# Side-chain substitutions in an antibody Fv against EKC/KEOPS subunit SPAC4H3.13

The target was the *Schizosaccharomyces* EKC/KEOPS complex subunit SPAC4H3.13.

Target sequence: MSEMIVLPHKVTVKVPLASRVDAERCLQVLAPDRELKEELVQRNLFVDDNYLVVNYSCSSARMTRVTVNSLFENLYLIIDTMHELSSL

Starting Fv, numbered sequentially along each chain: VH: QVQLVQSGAEVKKPGASVKLSCKASGFNFGYSFISWVRQAPGQGLEWMGEIVAAVGLINYAQKFQGRVTITADTSTSTAYMELSSLRSEDTAVYYCARIEVFKDPKTGKKEYTLIDSWGQGTLVTVSS VL: DIQMTQSPSSLSASVGDKVTITCHASQGINNDLAWYQQKPGKAPKPLIYAASNLHSGVPSRFSGGGSGADYTLTISSLQPEDFATYYCQQDYGYPTTFGQGTKVEIK

Here is the predicted structure of the unmutated complex.
Amino acid sequence: MSEMIVLPHKVTVKVPLASRVDAERCLQVLAPDRELKEELVQRNLFVDDNYLVVNYSCSSARMTRVTVNSLFENLYLIIDTMHELSSL
Amino acid sequence: QVQLVQSGAEVKKPGASVKLSCKASGFNFGYSFISWVRQAPGQGLEWMGEIVAAVGLINYAQKFQGRVTITADTSTSTAYMELSSLRSEDTAVYYCARIEVFKDPKTGKKEYTLIDSWGQGTLVTVSS
Amino acid sequence: DIQMTQSPSSLSASVGDKVTITCHASQGINNDLAWYQQKPGKAPKPLIYAASNLHSGVPSRFSGGGSGADYTLTISSLQPEDFATYYCQQDYGYPTTFGQGTKVEIK
């Protein structure tokens, strides 16, 4: 019988983007990526107006901070790419 | 150079509220975890809550739920903490601090957390 | 909440002595443990993260160890500037919590 890992720490992050289109693009890039350790973190993503909304369930306080930080790193990359493509 | 500069000491009566400020510089304020930690005289450290300002992420310790309000102004890179219904046992030094996430320097895989920067602290005295 | 209990509450030692401080968590915390040094009238400063990793600029006489629920901070050769109170902190459970502190006095 495998051990069940409890994910008691619930966190919602609402990321404001410049537009709904930008938020939907961020969703498209992020949604296929699985969290590195599904037994420690689960997530649900959707777009609400110009916001990307991410719901997390995490095993520990550390994992909450880690996964939110990873989201920001990924968002910086996505937003930078969109800005470079639009600056021409 | 990371800096967290806090507002000055306060003297309050029981039942009042206090709102403290913490001005940040030298890092990306909006996407950083800014925590509030207090220390009563002769006592240890107690985490109160945190904010990630750009995304409206706010967490409170259960003990302070309902009395503490943490806010921020990203345009001035300033975090605020308001504590209401003050009691004498709320007399403490209140710190703002940044929690940083690090990668394992040897492997680059596992990530860790540390409070790597602290403000100078703000003394709040609650007395009749 | 995860309770963090440090031992001893205080100690006195001479310059050059080896000092060991222990921190016991009320449950396993998977090395999500940091150590801080605080001098009177000052904010804490970080020493150790992830149980055993030295923070940038911390002298090599400081080391951390342990696993599960039991952790140590060691000062291999005590210096006069090491007079301070030391705190452990866990970030495994929510909320993050600190030990009650260990005051180190130089004889």
């Amino acid at each position: 019988m495998s051990e069940m890992i409890v994910l008691p720490h619930k966190v919602t992050v609402k990321v404001p983007l410049a537009s709904r289109v930008d938020a939907e693009r961020c969703l498209q890039v992020l949604a296929p990526d699985r969290e590195l350790k599904e037994e420690l973190v689960q997530r649900n993503l959707f777009v609400d107006d110009n916001y990307l909304v991410v719901n997390y369930s995490c095993s520990s306080a550390r994992m909450t901070r880690v996964t939110v930080n990873s989201l920001f790193e990924n968002l910086y990359l996505i937003i930078d790419t969109m800005h470079e493509l639009s600056s021409l | 150079q990371v800096q967290l500069v806090q507002s000055g000491a306060e003297v309050k009566k029981p039942g009042a509220s206090v709102k403290l400020s913490c001005k940040a510089s030298g890092f990306n304020f909006g996407y950083s975890f800014i925590s509030w930690v207090r220390q009563a005289p002769g006592q240890g450290l107690e985490w109160m809550g945190e904010i990630v300002a750009a995304v409206g992420l706010i967490n409170y310790a259960q003990k302070f739920q309902g009395r503490v309000t943490i806010t921020a102004d990203t345009s001035t890179s300033t975090a605020y903490m308001e504590l209401s219904s003050l009691r004498s046992e709320d007399t403490a030094v209140y710190y703002c601090a940044r929690i940083e996430v690090f990668k394992d320097p040897k492997t680059g895989k596992k990530e860790y957390t540390l409070i790597d920067s602290w403000g100078q602290g703000t003394l709040v005295t609650v007395s009749s | 909440d995860i309770q963090m209990t440090q031992s001893p509450s205080s100690l006195s030692a001479s310059v050059g002595d080896k000092v060991t401080i222990t921190c016991h968590a009320s449950q396993g915390i998977n090395n999500d443990l940091a150590w801080y040094q605080q001098k009177p009238g000052k904010a804490p400063k970080p020493l150790i993260y992830a149980a055993s990793n030295l923070h940038s600029g911390v002298p090599s006489r400081f080391s951390g160890g342990g696993s599960g629920a039991d952790y140590t901070l060691t000062i291999s050769s005590l210096q006069p500037e090491d007079f301070a109170t030391y705190y452990c902190q866990q970030d495994y459970g929510y909320p993050t919590t600190f030990g009650q502190g260990t005051k180190v006095e130089i004889k």

Nothing was measured in the laboratory, and all structures and outcomes are computational predictions.

## 1. Candidate L:N30→I

Substituting L:N30→I in CDR-L1 left predicted affinity essentially unchanged (L: and H: mark the binder's light and heavy chains; unprefixed residues are the target's). Neither side chain held a stable contact, so the added hydrophobic surface apparently had no partner. The starting design remained the parent sequence.

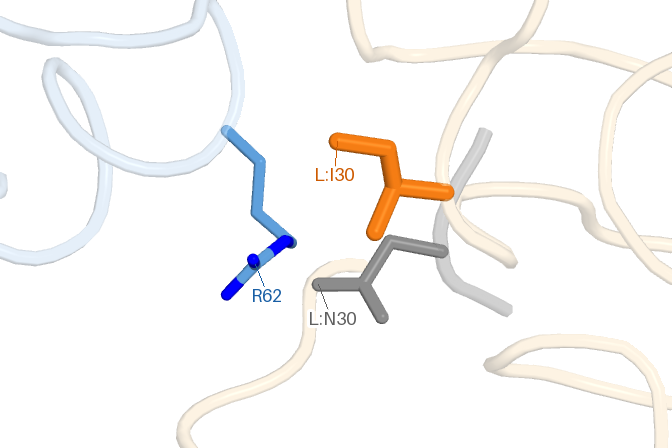
L:N30→I is shown near R62, with the old side chain in gray, the new one in orange and the target in blue. The close-ups each come from a single predicted structure, whose polar contacts are dashed; only those that persist from model to model count as bonds in the text.

## 2. Candidate H:Y31→V

The CDR-H1 substitution H:Y31→V ranked level with the parent sequence and was set aside. Valine lay against the helical residues F72 and Y76 just as tyrosine had, suggesting that an aromatic ring was dispensable here.

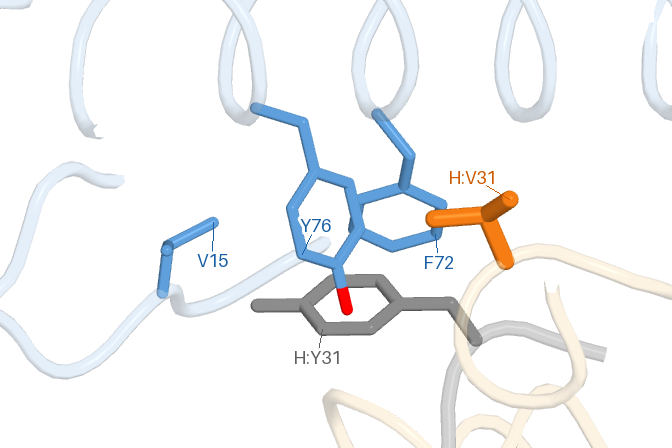
H:Y31→V is shown with V15, F72 and Y76.

## 3. Candidate H:F33→W

With H:F33→W, also in CDR-H1, predicted affinity increased, and this candidate became the parent sequence. Phenylalanine had rested on R65 and V68. Tryptophan kept both, reached T64 and hydrogen-bonded to N69, while H:V55 gained a backbone hydrogen bond with K14. The indole probably suited this helix because it combines a broader nonpolar face with a hydrogen-bond donor.

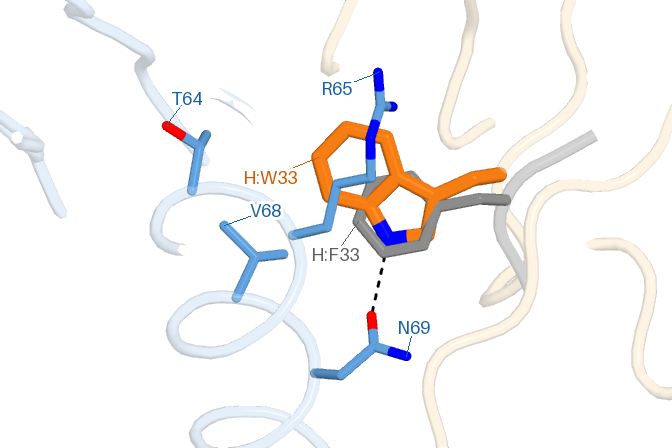
H:F33→W is shown with T64, R65, V68 and N69.

## 4. Candidate H:Y31→L

H:Y31→L made no appreciable difference to predicted affinity and was not kept. In the current parent sequence tyrosine contacted only F72, whereas leucine also reached Y76; elsewhere, L:D91 stopped packing against R65. As with valine, an aliphatic side chain seemed an adequate replacement.

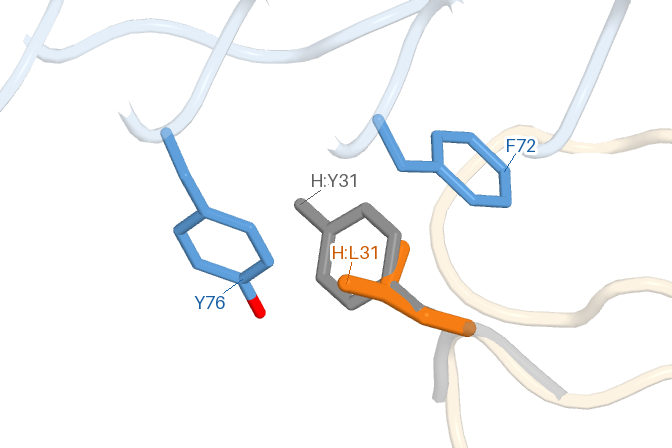
H:Y31→L is shown with F72 and Y76.

## 5. Candidate H:T113→L

The candidate carrying H:T113→L in CDR-H3 ranked alongside the parent sequence, which was retained. Threonine had touched R62 and R65, but leucine touched only R65. H:Y31 gained Y76 and L:Y94 gained R65, while packing between H:W33 and T64, and between L:D91 and R65, was lost. These shifts may have offset one another.

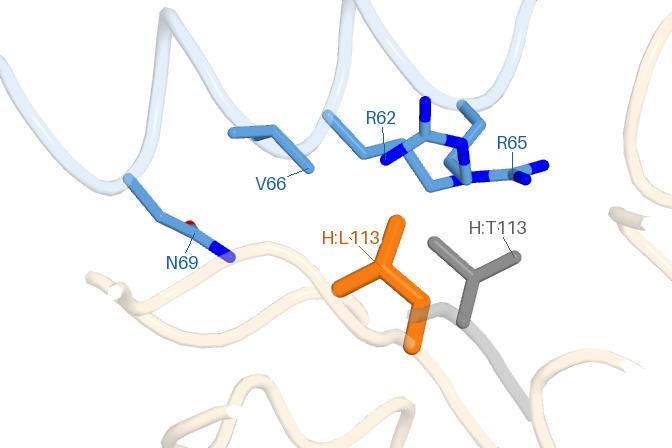
H:T113→L is shown with R62, R65, V66 and N69.

## 6. Candidate L:D32→Y

L:D32→Y in CDR-L1 was predicted to bind more weakly and was discarded. Aspartate had formed a salt bridge with R62. Tyrosine still lay against this arginine and hydrogen-bonded to it, but could not balance its charge. L:D91 also lost its backbone hydrogen bond with R62 and its packing against R65. A neutral hydrogen bond thus appeared a poor replacement for the ion pair.

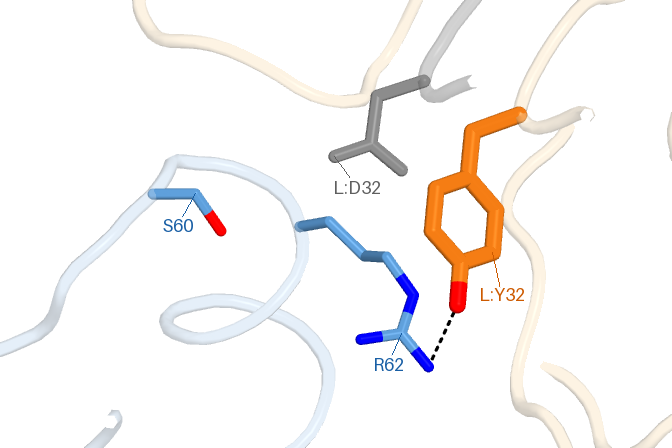
L:D32→Y is shown with S60 and R62.

## 7. Candidate H:W33→D

Predicted affinity decreased sharply with H:W33→D, so tryptophan was retained. Aspartate formed a salt bridge with R65 but surrendered the packing against T64, R65 and V68 and the hydrogen bond to N69. H:V55 also lost its packing against K14 and V15. Since H:E50 and L:D91 had paired with R65 from the outset, another carboxylate probably offered little in exchange for the large ring.

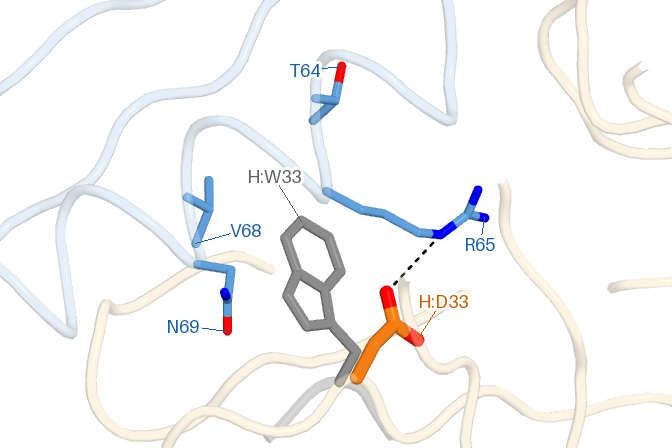
H:W33→D is shown with T64, R65, V68 and N69.

## 8. Candidate L:Y92→V

L:Y92→V in CDR-L3 was expected to bind about as well as the parent sequence and was not adopted. Tyrosine had rested on S60 and made a backbone hydrogen bond with A61, whereas valine only grazed both. These contacts at the start of the helix apparently contributed little.

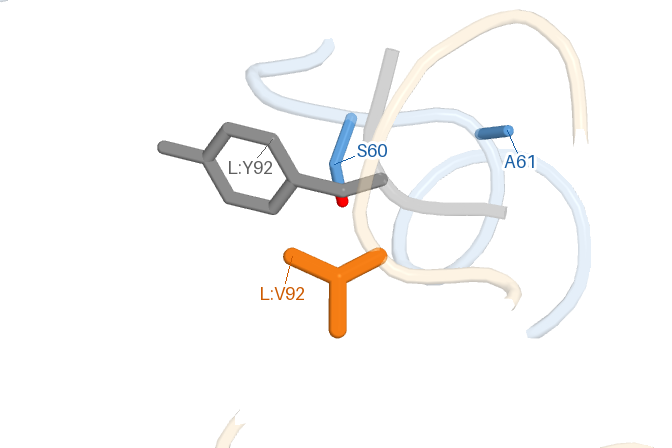
L:Y92→V is shown with S60 and A61.

## 9. Candidate H:L57→P

After H:L57→P in CDR-H2, predicted affinity held steady, and the parent sequence stayed in place. Leucine had bridged V11 on a strand and V68 on the helix; proline made no lasting contact. The hydrogen bonds from H:W33 to N69 and from H:V55 to K14 also disappeared. New packing of H:I58 against V11 and L:Y94 against T64 may have compensated.

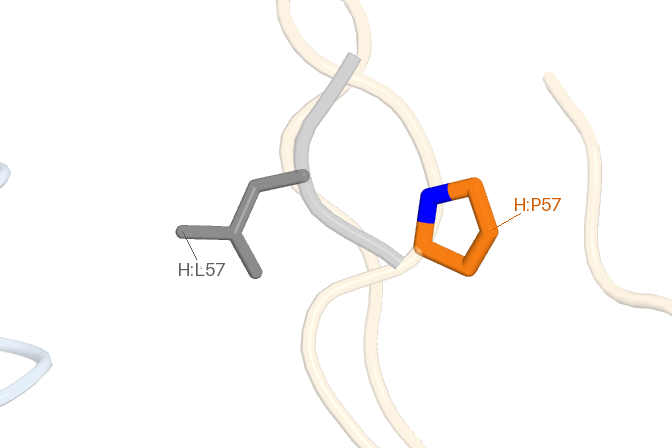
H:L57→P is shown with the old binder superimposed on the new pose and no target residue near enough to draw.

## 10. Candidate L:Y94→E

The CDR-L3 substitution L:Y94→E ranked lower and was dropped. Tyrosine had packed against the target's histidine H9 and against A61. Glutamate stayed on H9 and hydrogen-bonded to it, but lost A61. The ring's wider coverage was probably worth more than the added polar interaction.

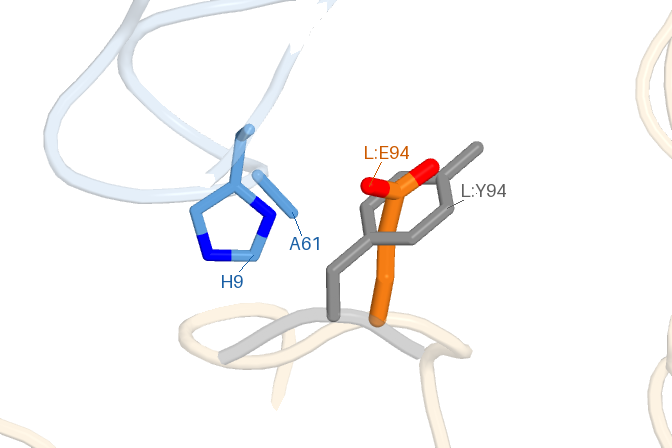
L:Y94→E is shown with the target's H9 and A61.

## 11. Candidate H:K110→P

H:K110→P in CDR-H3 was predicted to bind more tightly and became the parent sequence, carrying H:W33 with it. Lysine had placed its positive charge near R62, whereas proline settled against S70 and E73. H:K103 gained a salt bridge with E73, and H:E111 gained one with R62 while losing contact with V66.

Relief of repulsion may have helped, but the lysine had also moved away from R62 in several earlier candidates without benefit. Proline, which restricts the backbone, may additionally have favored a loop shape that allowed the new ion pairs.

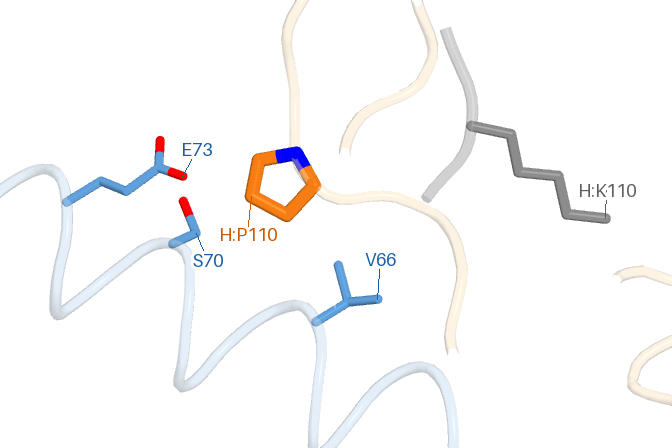
H:K110→P is shown with V66, S70 and E73, with the old binder superimposed on the new pose.

## 12. Candidate H:L57→P

Applied to the parent sequence containing H:P110, H:L57→P ranked lower and was rejected. The contacts with V11 and V68 were again lost, as were the hydrogen bonds from H:W33 to N69 and from H:V55 to K14. This time no replacement packing appeared, and the salt bridge between H:K103 and E73 also broke. Tolerance of proline therefore seemed to depend on the surrounding sequence.

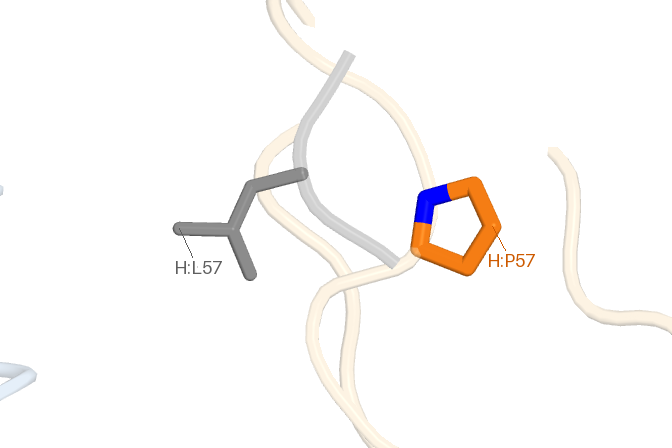
H:L57→P is shown with the old binder overlaid on the new pose and no target residue within drawing range.

## 13. Candidate H:V55→T

The CDR-H2 substitution H:V55→T was expected to give a weaker binder, and valine was kept. Valine had nestled against V13, K14, V15 and F72. Threonine preserved the backbone hydrogen bond with K14 but packed only against V13 and F72. The two side chains are similar in shape, so placing a hydroxyl in this largely nonpolar patch was the likely cost. A hydrogen bond gained between H:N28 and Y76 did not make up for it.

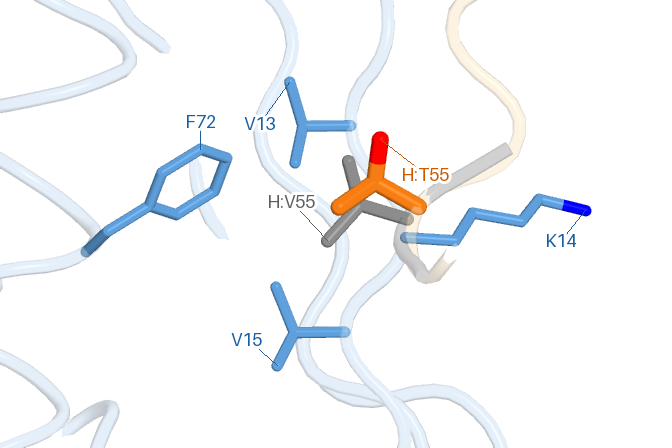
H:V55→T is shown with V13, K14, V15 and F72.

## 14. Candidate H:K109→H

Predicted affinity was much the same with H:K109→H in CDR-H3, and the parent sequence was unchanged. Lysine had formed a salt bridge with E35 in a target loop, while histidine found no stable partner. This ion pair evidently added little, perhaps because water competed for both charges.

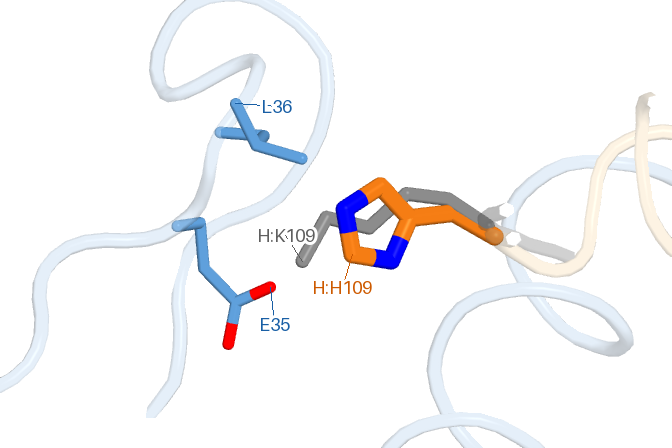
H:K109→H is shown with E35 and L36.

## 15. Candidate L:G93→L

L:G93→L in CDR-L3 ranked neither higher nor lower and was not carried forward. Glycine had only brushed the target's H9 and A61, and leucine added an equally faint contact with S59. There seemed to be room for a side chain, but no close fit.

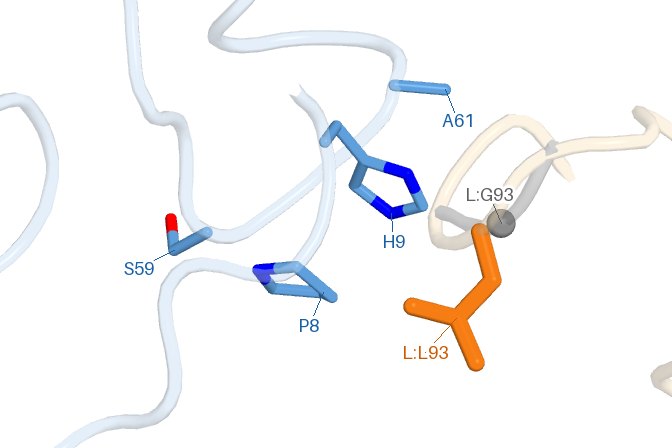
L:G93→L is shown with the target's P8, H9, S59 and A61.

## 16. Candidate H:G56→F

Predicted affinity increased with H:G56→F in CDR-H2, and the substitution was kept. Glycine had made no persistent contact, and phenylalanine only skimmed the strand residues T12, K14 and Y51. The ring may have covered some of the sheet, but such marginal contacts did not clearly explain the gain.

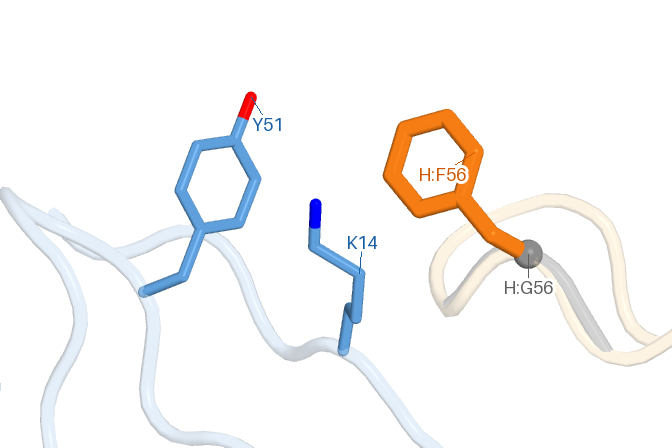
H:G56→F is shown with K14 and Y51.

## The final design and what the predictions favored

The best design combined H:F33→W, H:K110→P and H:G56→F. It ranked far higher than the starting Fv, and its interface was predicted with confidence.

Final sequence: VH: QVQLVQSGAEVKKPGASVKLSCKASGFNFGYSWISWVRQAPGQGLEWMGEIVAAVFLINYAQKFQGRVTITADTSTSTAYMELSSLRSEDTAVYYCARIEVFKDPKTGKPEYTLIDSWGQGTLVTVSS VL: DIQMTQSPSSLSASVGDKVTITCHASQGINNDLAWYQQKPGKAPKPLIYAASNLHSGVPSRFSGGGSGADYTLTISSLQPEDFATYYCQQDYGYPTTFGQGTKVEIK

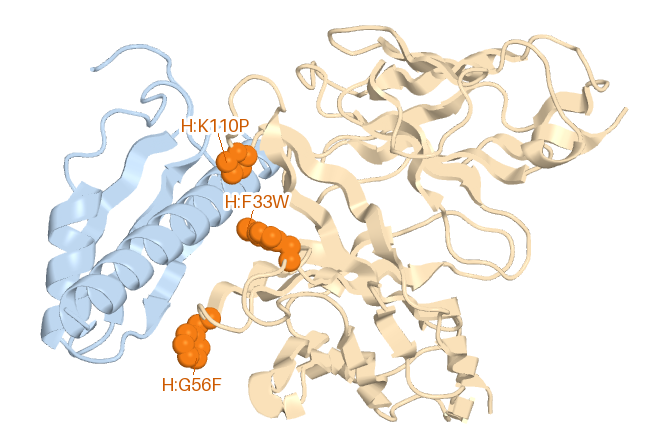
The final complex is shown with the target in pale blue, the binder in pale orange and the substituted side chains as orange spheres.

The modelled interface centered on the helix containing R62 and R65. The predictions favored acidic partners for these arginines: L:D32 and H:E111 for R62, and H:E50 and L:D91 for R65, although only L:D32 was tested by substitution. Against T64, R65, V68 and N69, they favored a large aromatic with a hydrogen-bond donor, H:W33. In CDR-H3, they preferred proline to lysine at H:110, with H:K103 paired to E73.

Along the strands, the predictions favored nonpolar side chains, namely valine at H:55, phenylalanine at H:56 and leucine at H:57, together with tyrosine at L:94 against H9 and A61. Positions L:30, L:92, L:93, H:31, H:109 and H:113 tolerated the substitutions tried, without predicted gain.

The changes to avoid, on these predictions, were trading an aromatic ring for a carboxylate at H:33 or L:94, removing the charge at L:32, introducing a hydroxyl at H:55, and combining proline at H:57 with H:P110.